# An antibody Fv against a STAS domain-containing protein

The binder covers a largely polar surface of strands, loops and a short stretch of helix on a STAS domain-containing protein from Thiohalophilus sp. The sequence shown may be just one domain of that protein.

Target: MSVSSEQVNHGKECIIRIGDRLVYRLYREFRQAYTDCDPATELITVDLQNTRYIDSSALGMMLLLKKHARDNQRQIRMINVSDTILRAFEIVQLDTQFDISSSTTEKRQHAT

Starting Fv: VH: EVQLVQSGAEVKKPGASVKVSCKASGYTFTDYIMHWVRQAPGQGLEWMGRINTEDGITNYAQKFQGRVTMTRDTSISTAYMELSRLRSDDTAVYYCARFGLDYWGQGTLVTVSS VL: QSVLTQPPSVSEAPRQRVTISCSGSSSTIGKSAVHWYQQLPGKAPKLLIYYNNNRPAGVSDRFSGSKSGTSASLAISGLQSEDEADYYCAAVDSKSLRYVFGGGTKLTVL

Predicted complex (target, then binder):
């Protein structure tokens, strides 16, 4: 499976794990993953730990997620964004729509 | 450990306003929605609304629309609930509860009496 | 009056089992997970059961939850005097995205 999901954090967070590629072919599977989250879900986390490639459709897919989150009273975060994927996000201009600088794997100065 | 520490009890007259604070610790404050719930003496729980702590966007229960204002200060990890034009039936314990109501503050008693 | 319906009180003898029902609608329990809160006298509510049937850390396995259709149930086995509390079910109304609570059930251990 190239997209999987899991309810965590007392059932109020939906983690969507992207496999090797975030590409147009995954559009329906990705959309289904977040639309199937319980109505009480307040946080959608997109985990890119295993992702090595995105195509230009990734911007559109993430914008649809952003609209869904706004419409359903949810926050979004991305985690484990590698430097390679961060640069790819910049090329497709995802950084104009999301604050992805806080989503990197960069070491934090202080634990919280 | 997640902690939500609320401001102390208040006594108010009808027509006044009250502002209750809720200071969060033990987690990244801006990642999680904050809710407010109240409980009148001897009564059940009543959801008042929520605030998205990252962007400050709020949703209020219809009953409180126009009287309640929820805000936050991300620099001190603190959420606020202000209720205006108080009536005697606003006497209650007011709770903050984070993120799907998983952790609750200790409660703040607000007494409205003439 | 409450959107979710609970009995106002239940009672049972020590060491026995009690269930507390919670009835909702297709837009509440029918589409949204149910959570349960225990409120000891004078205390804040505490999450007891989340997402229908899961226990947070530190909650005894004597507490269990279930959901079927538009109804949910909290079961408490091996009743002890410290279980005397008010119990609330909660869900999100899928149409309004607002939290709704049951009216609460006072448990008495005889």

All structures and binding effects here are model predictions, so experiments might show something different. Numbering is sequential along each chain, not by an antibody scheme. Each step alters the parent, meaning the best design so far, and is compared with it.

## Heavy-chain p.Thr28Trp and p.His35Tyr

Problem: In CDR-H1, Thr28 grazes target Arg108, and His35 hydrogen-bonds to target Glu42. What happens when they become tryptophan and tyrosine, respectively?

Solution: Predicted binding is greatly reduced, and the parent stays. No reliable pose emerges. Tyrosine may disrupt the bond to target Glu42, but neither substitution is tested alone.

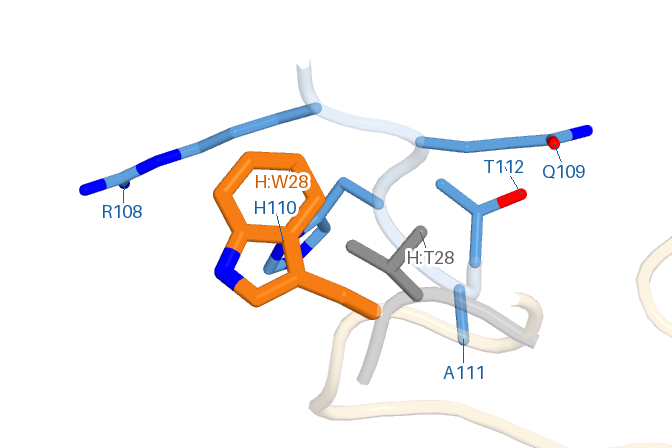
Heavy-chain p.Thr28Trp near target Arg108 to Thr112, with the old side chain gray, the new one orange and target residues blue. Throughout, dashed lines are the polar contacts of just the one model drawn; the text counts only contacts that most of the models share.

## Light-chain p.Tyr99Trp

Problem: Tyr99 in CDR-L3 hydrogen-bonds to target Glu42. How does tryptophan compare?

Solution: It is predicted to improve binding and is carried forward. Trp99 gives up the bond and rests against target Lys12 and Ala40. Its broader ring probably suits the alanine methyl and the lysine's hydrocarbon stem.

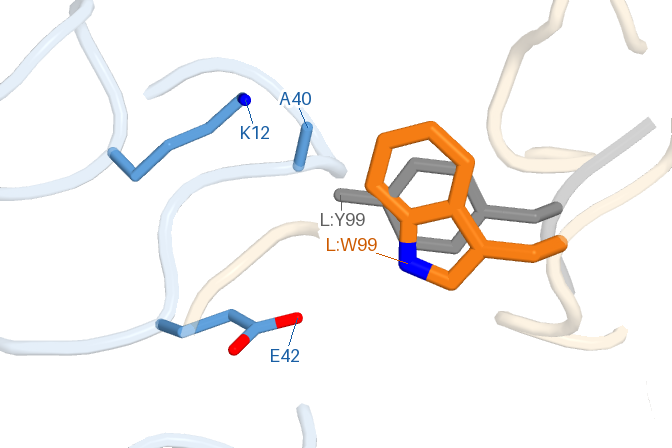
Light-chain p.Tyr99Trp with target Lys12, Ala40 and Glu42.

## Heavy-chain p.Ile57Leu

Problem: Ile57 in CDR-H2 makes no lasting contact with the target. Does a change to leucine matter?

Solution: Predicted binding is essentially unchanged, so the parent stands. Leu57 only brushes target Arg70, probably too lightly to contribute.

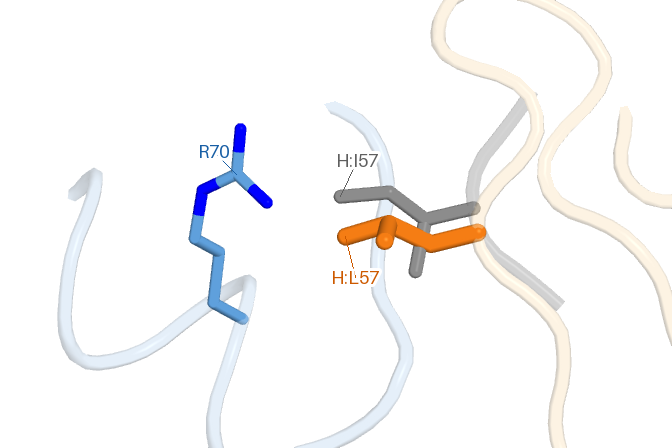
Heavy-chain p.Ile57Leu with target Arg70.

## Heavy-chain p.Ile57Leu and light-chain p.Tyr51Asn

Problem: Heavy-chain Ile57, without a steady partner, again becomes leucine. Light-chain Tyr51 in CDR-L2, which lies against target Gly11 and Asp38, becomes asparagine. What does the pair do?

Solution: The pair is computed to be favorable, and both substitutions enter the parent. Leu57 finds no steady contact, Asn51 skims target His10, Gly11 and Lys12, and heavy-chain Gly100 loses its backbone hydrogen bond to target Lys12. Since leucine alone is neutral, asparagine is the likelier cause, though the contacts do not explain the gain.

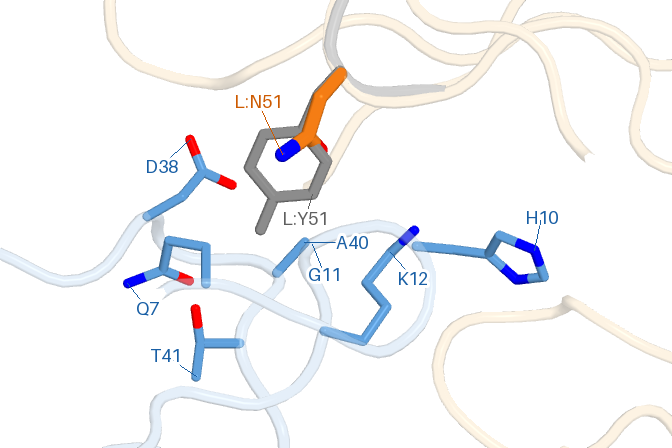
Light-chain p.Tyr51Asn with target residues including His10, Gly11, Lys12 and Asp38.

## Heavy-chain p.Gly100Lys

Problem: Gly100 in CDR-H3 makes a backbone hydrogen bond to target Glu42. How does lysine fare beside this acid?

Solution: The predicted effect is strongly negative, and glycine stays. The variant cannot be placed with confidence. Despite the complementary charge, there may be no room for a long side chain.

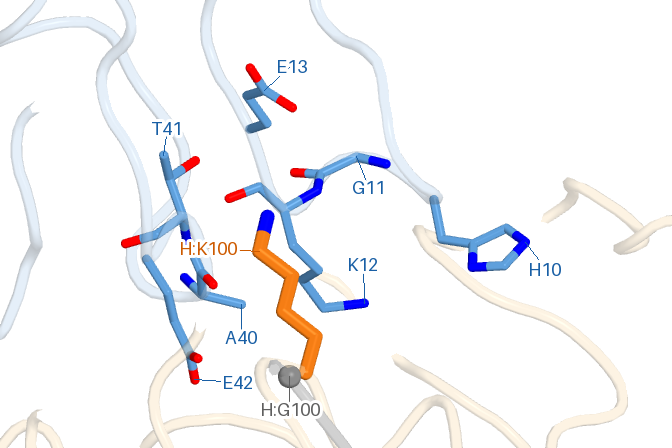
Heavy-chain p.Gly100Lys laid onto the parent's pose, with target residues including Lys12, Glu13 and Glu42.

## Light-chain p.Lys31Thr

Problem: Lys31 in CDR-L1 makes glancing contact with target Asp38 and Pro39. What follows from threonine here?

Solution: It is expected to reduce affinity sharply and is dropped. No dependable pose is found. Lysine may offer longer-range attraction to target Asp38, but its faint contacts do not account for so large an effect.

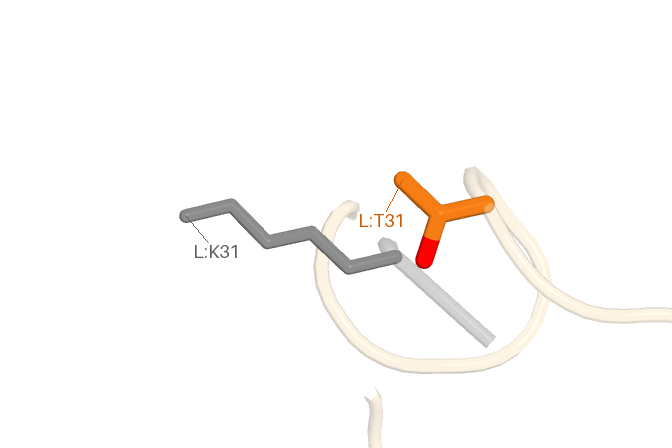
Light-chain p.Lys31Thr, with no target residue close enough to be drawn.

## Heavy-chain p.Asp31Gly

Problem: Asp31 in CDR-H1 forms a salt bridge with target Arg77 and a backbone hydrogen bond to target Gln75. What does removing its side chain do?

Solution: Predicted binding is improved, and Gly31 joins the parent. It makes a backbone hydrogen bond to target Arg77, while target Gln75 gains a backbone bond with heavy-chain Tyr32 and a hydrogen bond with heavy-chain Asn52. Glycine's flexibility may let the loop settle into a network worth more than the salt bridge.

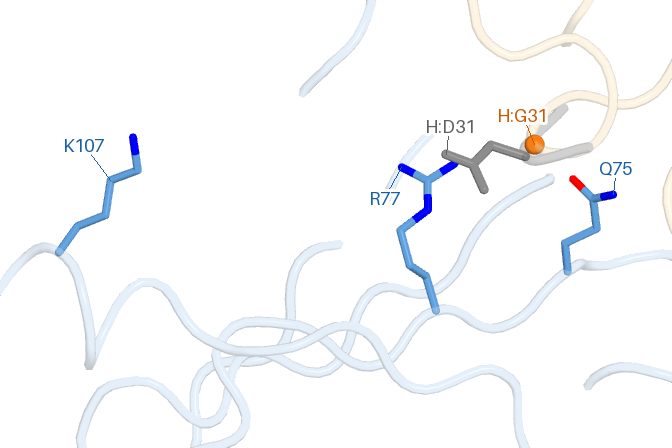
Heavy-chain p.Asp31Gly with target Gln75, Arg77 and Lys107.

## Light-chain p.Val92Ala

Problem: Val92 in CDR-L3 sits against target Pro39 and Ala40. How does the smaller alanine perform?

Solution: It is predicted to impair binding, so valine remains. Ala92 reaches only target Ala40, suggesting that the nonpolar contact with the proline matters.

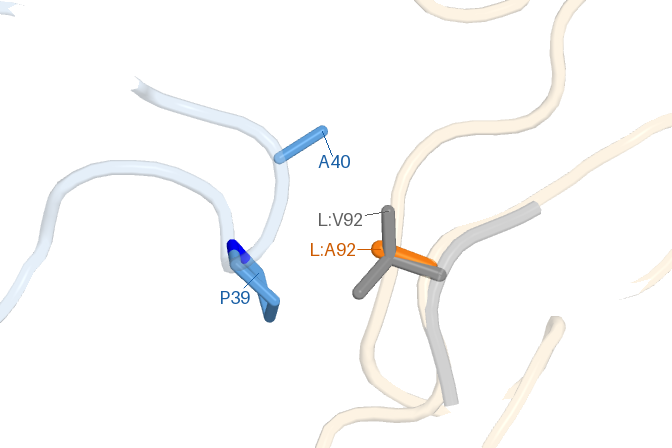
Light-chain p.Val92Ala with target Pro39 and Ala40.

## Heavy-chain p.Gly31Tyr and p.Glu54Ser

Problem: Gly31 has a backbone bond to target Arg77, and Glu54 in CDR-H2 lies near the like-charged target Asp99. What if they become tyrosine and serine, respectively?

Solution: The combination is computed to be unfavorable and is set aside. Tyr31 leans on target Arg77 and Asp99, hydrogen-bonding to the latter, and Ser54 grazes target Gln75. A backbone bond to that glutamine shifts from heavy-chain Tyr32 to Ile33. Rearranging the loop may cost more than the new contacts return, though either substitution could be responsible.

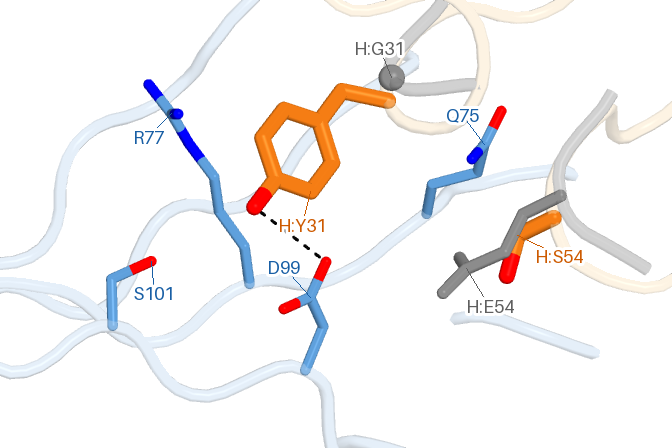
Heavy-chain p.Gly31Tyr and p.Glu54Ser with target Gln75, Arg77, Asp99 and Ser101.

## Heavy-chain p.Asn52Tyr

Problem: Asn52 in CDR-H2 rests on target Gln75 and hydrogen-bonds to it. What does tyrosine change?

Solution: The predicted effect is negative, and asparagine is kept. Tyr52 contacts target Gln73 and Gln75, with hydrogen bonds to Gln73 and the backbone of target Arg74. Heavy-chain Glu54 gains a bond to target Gln75, but heavy-chain Tyr32 loses its own, and heavy-chain Asn59 leaves target Gln73. The ring seems to win contacts at its neighbors' expense.

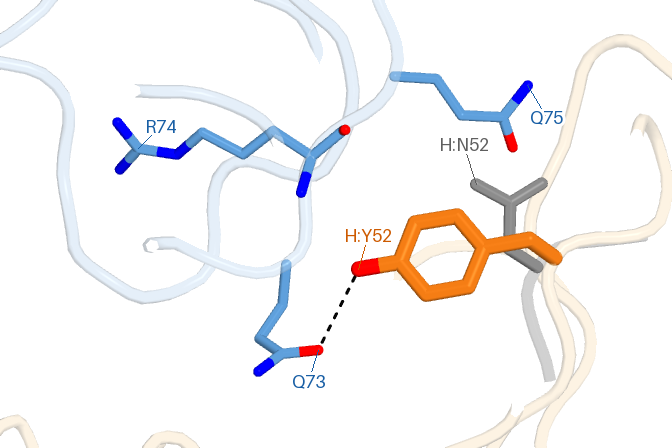
Heavy-chain p.Asn52Tyr with target Gln73, Arg74 and Gln75.

## Heavy-chain p.Arg50Lys

Problem: Arg50 in CDR-H2 lies against target Gln73. How does lysine compare?

Solution: Predicted binding is about the same, and the parent stays. Lys50 keeps the contact and adds a hydrogen bond there, while heavy-chain Glu54 is no longer close to target Asp99. The contacts leave unexplained why this brings no net gain.

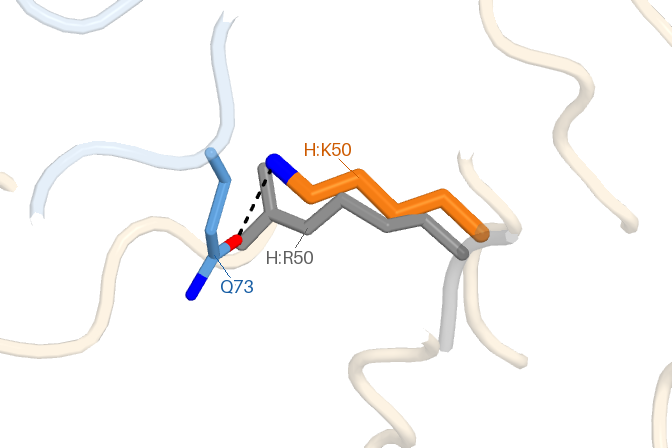
Heavy-chain p.Arg50Lys with target Gln73.

## Heavy-chain p.Phe99Tyr and light-chain p.Ser32Thr

Problem: Heavy-chain Phe99 in CDR-H3 nestles among target Asn9, Lys12, Glu13, Glu42 and Leu43. Light-chain Ser32 in CDR-L1 touches target Pro39. What comes of adding a hydroxyl to the first and a methyl to the second?

Solution: This step is predicted to impair binding severely, and neither substitution is kept. The pose becomes uncertain. Either added group might crowd a close fit, and their effects cannot be separated.

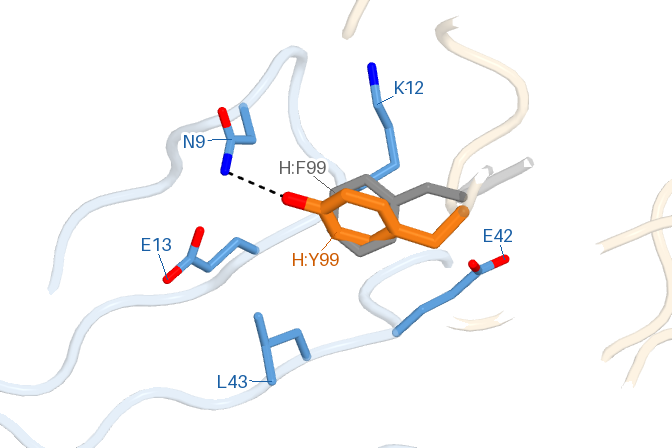
Heavy-chain p.Phe99Tyr with target Asn9, Lys12, Glu13, Glu42 and Leu43.

## Heavy-chain p.Gly100Tyr

Problem: Gly100, with its backbone bond to target Glu42, now becomes tyrosine. What does an uncharged ring do here?

Solution: Predicted binding is greatly reduced, leaving the parent in place. As with lysine, no trustworthy pose results, which suggests that space or backbone shape matters more than charge.

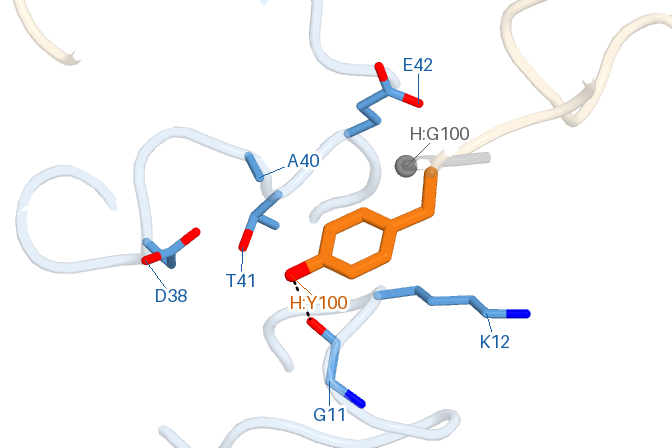
Heavy-chain p.Gly100Tyr with target residues including Lys12, Asp38 and Glu42.

## Heavy-chain p.Phe99Trp

Problem: Phe99, set among target Asn9, Lys12, Glu13, Glu42 and Leu43, changes alone. How does tryptophan fare?

Solution: It is computed to be highly unfavorable, and phenylalanine stays. The complex has no convincing pose, plausibly because the double ring is too large for the site.

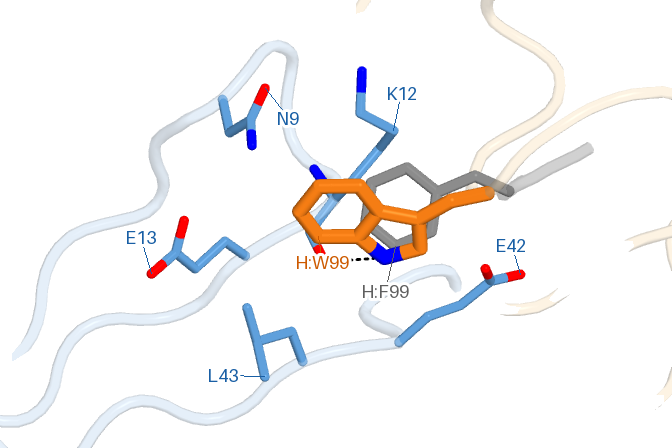
Heavy-chain p.Phe99Trp with target Asn9, Lys12, Glu13, Glu42 and Leu43.

## Heavy-chain p.Asn52Val and p.Asn59Tyr

Problem: In CDR-H2, Asn52 touches and hydrogen-bonds to target Gln75, and Asn59 meets target Gln73. What do valine and tyrosine do in their places?

Solution: Together they are expected to reduce affinity greatly and are discarded. Each still touches its glutamine, and heavy-chain Arg50 gains a hydrogen bond to target Gln73, but Val52 cannot keep the bond to target Gln75. That loss may contribute, although Tyr59 could share the blame.

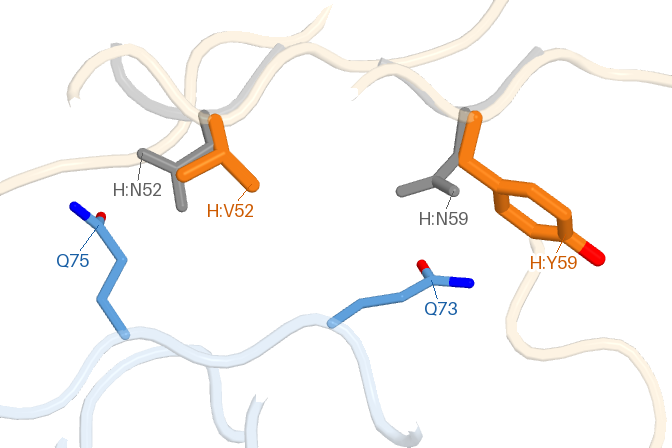
Heavy-chain p.Asn52Val and p.Asn59Tyr with target Gln73 and Gln75.

## Heavy-chain p.Phe99Val

Problem: Phe99 spans target Asn9, Lys12, Glu13, Glu42 and Leu43. What if it shrinks to valine?

Solution: Predicted binding is reduced, and the parent is retained. Val99 reaches only target Lys12 and Glu42. Nearby contacts rearrange: heavy-chain Tyr32 turns to target Leu43 and Arg77, and heavy-chain Asn52 loses its bond to target Gln75. Valine probably underfills the space that phenylalanine occupies.

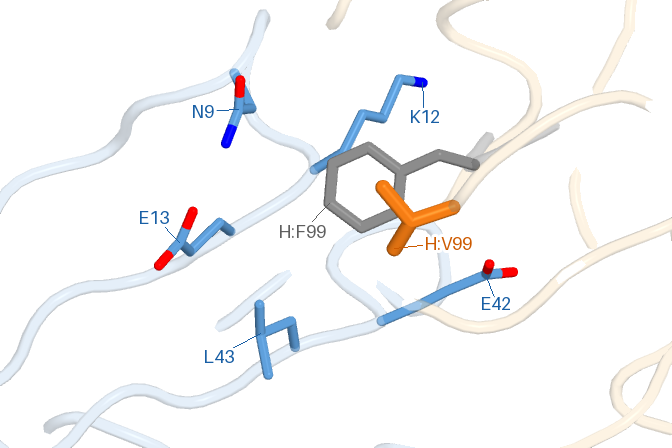
Heavy-chain p.Phe99Val with target Asn9, Lys12, Glu13, Glu42 and Leu43.

## Heavy-chain p.Asn59Gln

Problem: Asn59 rests against target Gln73. What does a longer amide do?

Solution: The predicted effect is roughly neutral, so asparagine remains. Gln59 holds the same contact, suggesting that either amide fits. Heavy-chain Arg50 gains a salt bridge with target Glu42, heavy-chain Leu57 meets target Arg70, and heavy-chain Glu54 moves clear of target Asp99, all without evident benefit.

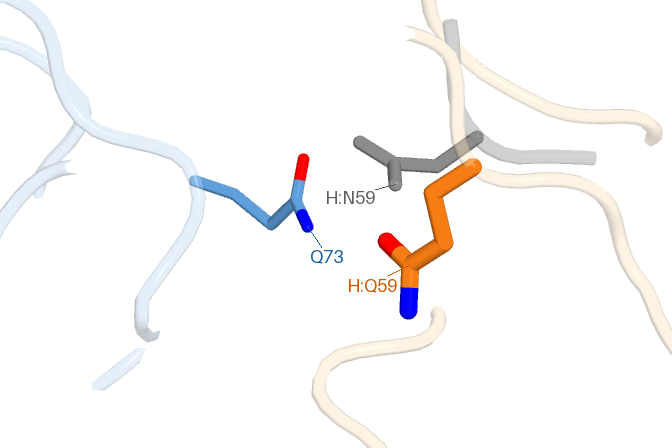
Heavy-chain p.Asn59Gln with target Gln73.

## The resulting design and what the target wants

The best design carries heavy-chain p.Asp31Gly and p.Ile57Leu with light-chain p.Tyr51Asn and p.Tyr99Trp. Its predicted binding is greatly improved over the start, and its interface is modelled with confidence.

Final Fv: VH: EVQLVQSGAEVKKPGASVKVSCKASGYTFTGYIMHWVRQAPGQGLEWMGRINTEDGLTNYAQKFQGRVTMTRDTSISTAYMELSRLRSDDTAVYYCARFGLDYWGQGTLVTVSS VL: QSVLTQPPSVSEAPRQRVTISCSGSSSTIGKSAVHWYQQLPGKAPKLLIYNNNNRPAGVSDRFSGSKSGTSASLAISGLQSEDEADYYCAAVDSKSLRWVFGGGTKLTVL

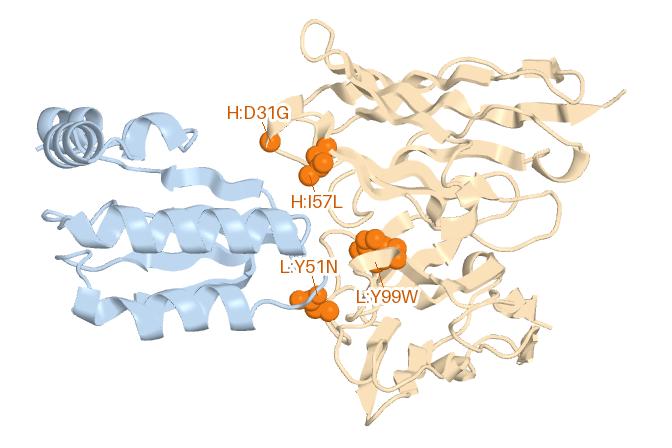
The whole final complex, with the target pale blue, the binder pale orange and side chains that differ from the start as orange spheres.

The predictions favor a closely fitted CDR-H3, with phenylalanine at heavy-chain 99 against target Lys12, Glu42 and their neighbors, and glycine at heavy-chain 100. Along target Gln73, Gln75 and Arg77, they favor hydrogen bonds from the CDR-H1 backbone, with glycine at heavy-chain 31 and asparagine at 52. Heavy-chain 50 accepts arginine or lysine, and 59 accepts either amide.

On the light chain, they favor nonpolar packing by Trp99 and Val92 over target Lys12, Pro39 and Ala40, retention of light-chain Lys31, and probably asparagine over tyrosine at 51. They argue against resizing heavy-chain Phe99, adding bulk at heavy-chain 100 or 52, and trimming light-chain Val92. Extra hydrogen bonds or salt bridges alone are a poor guide to predicted affinity on this surface.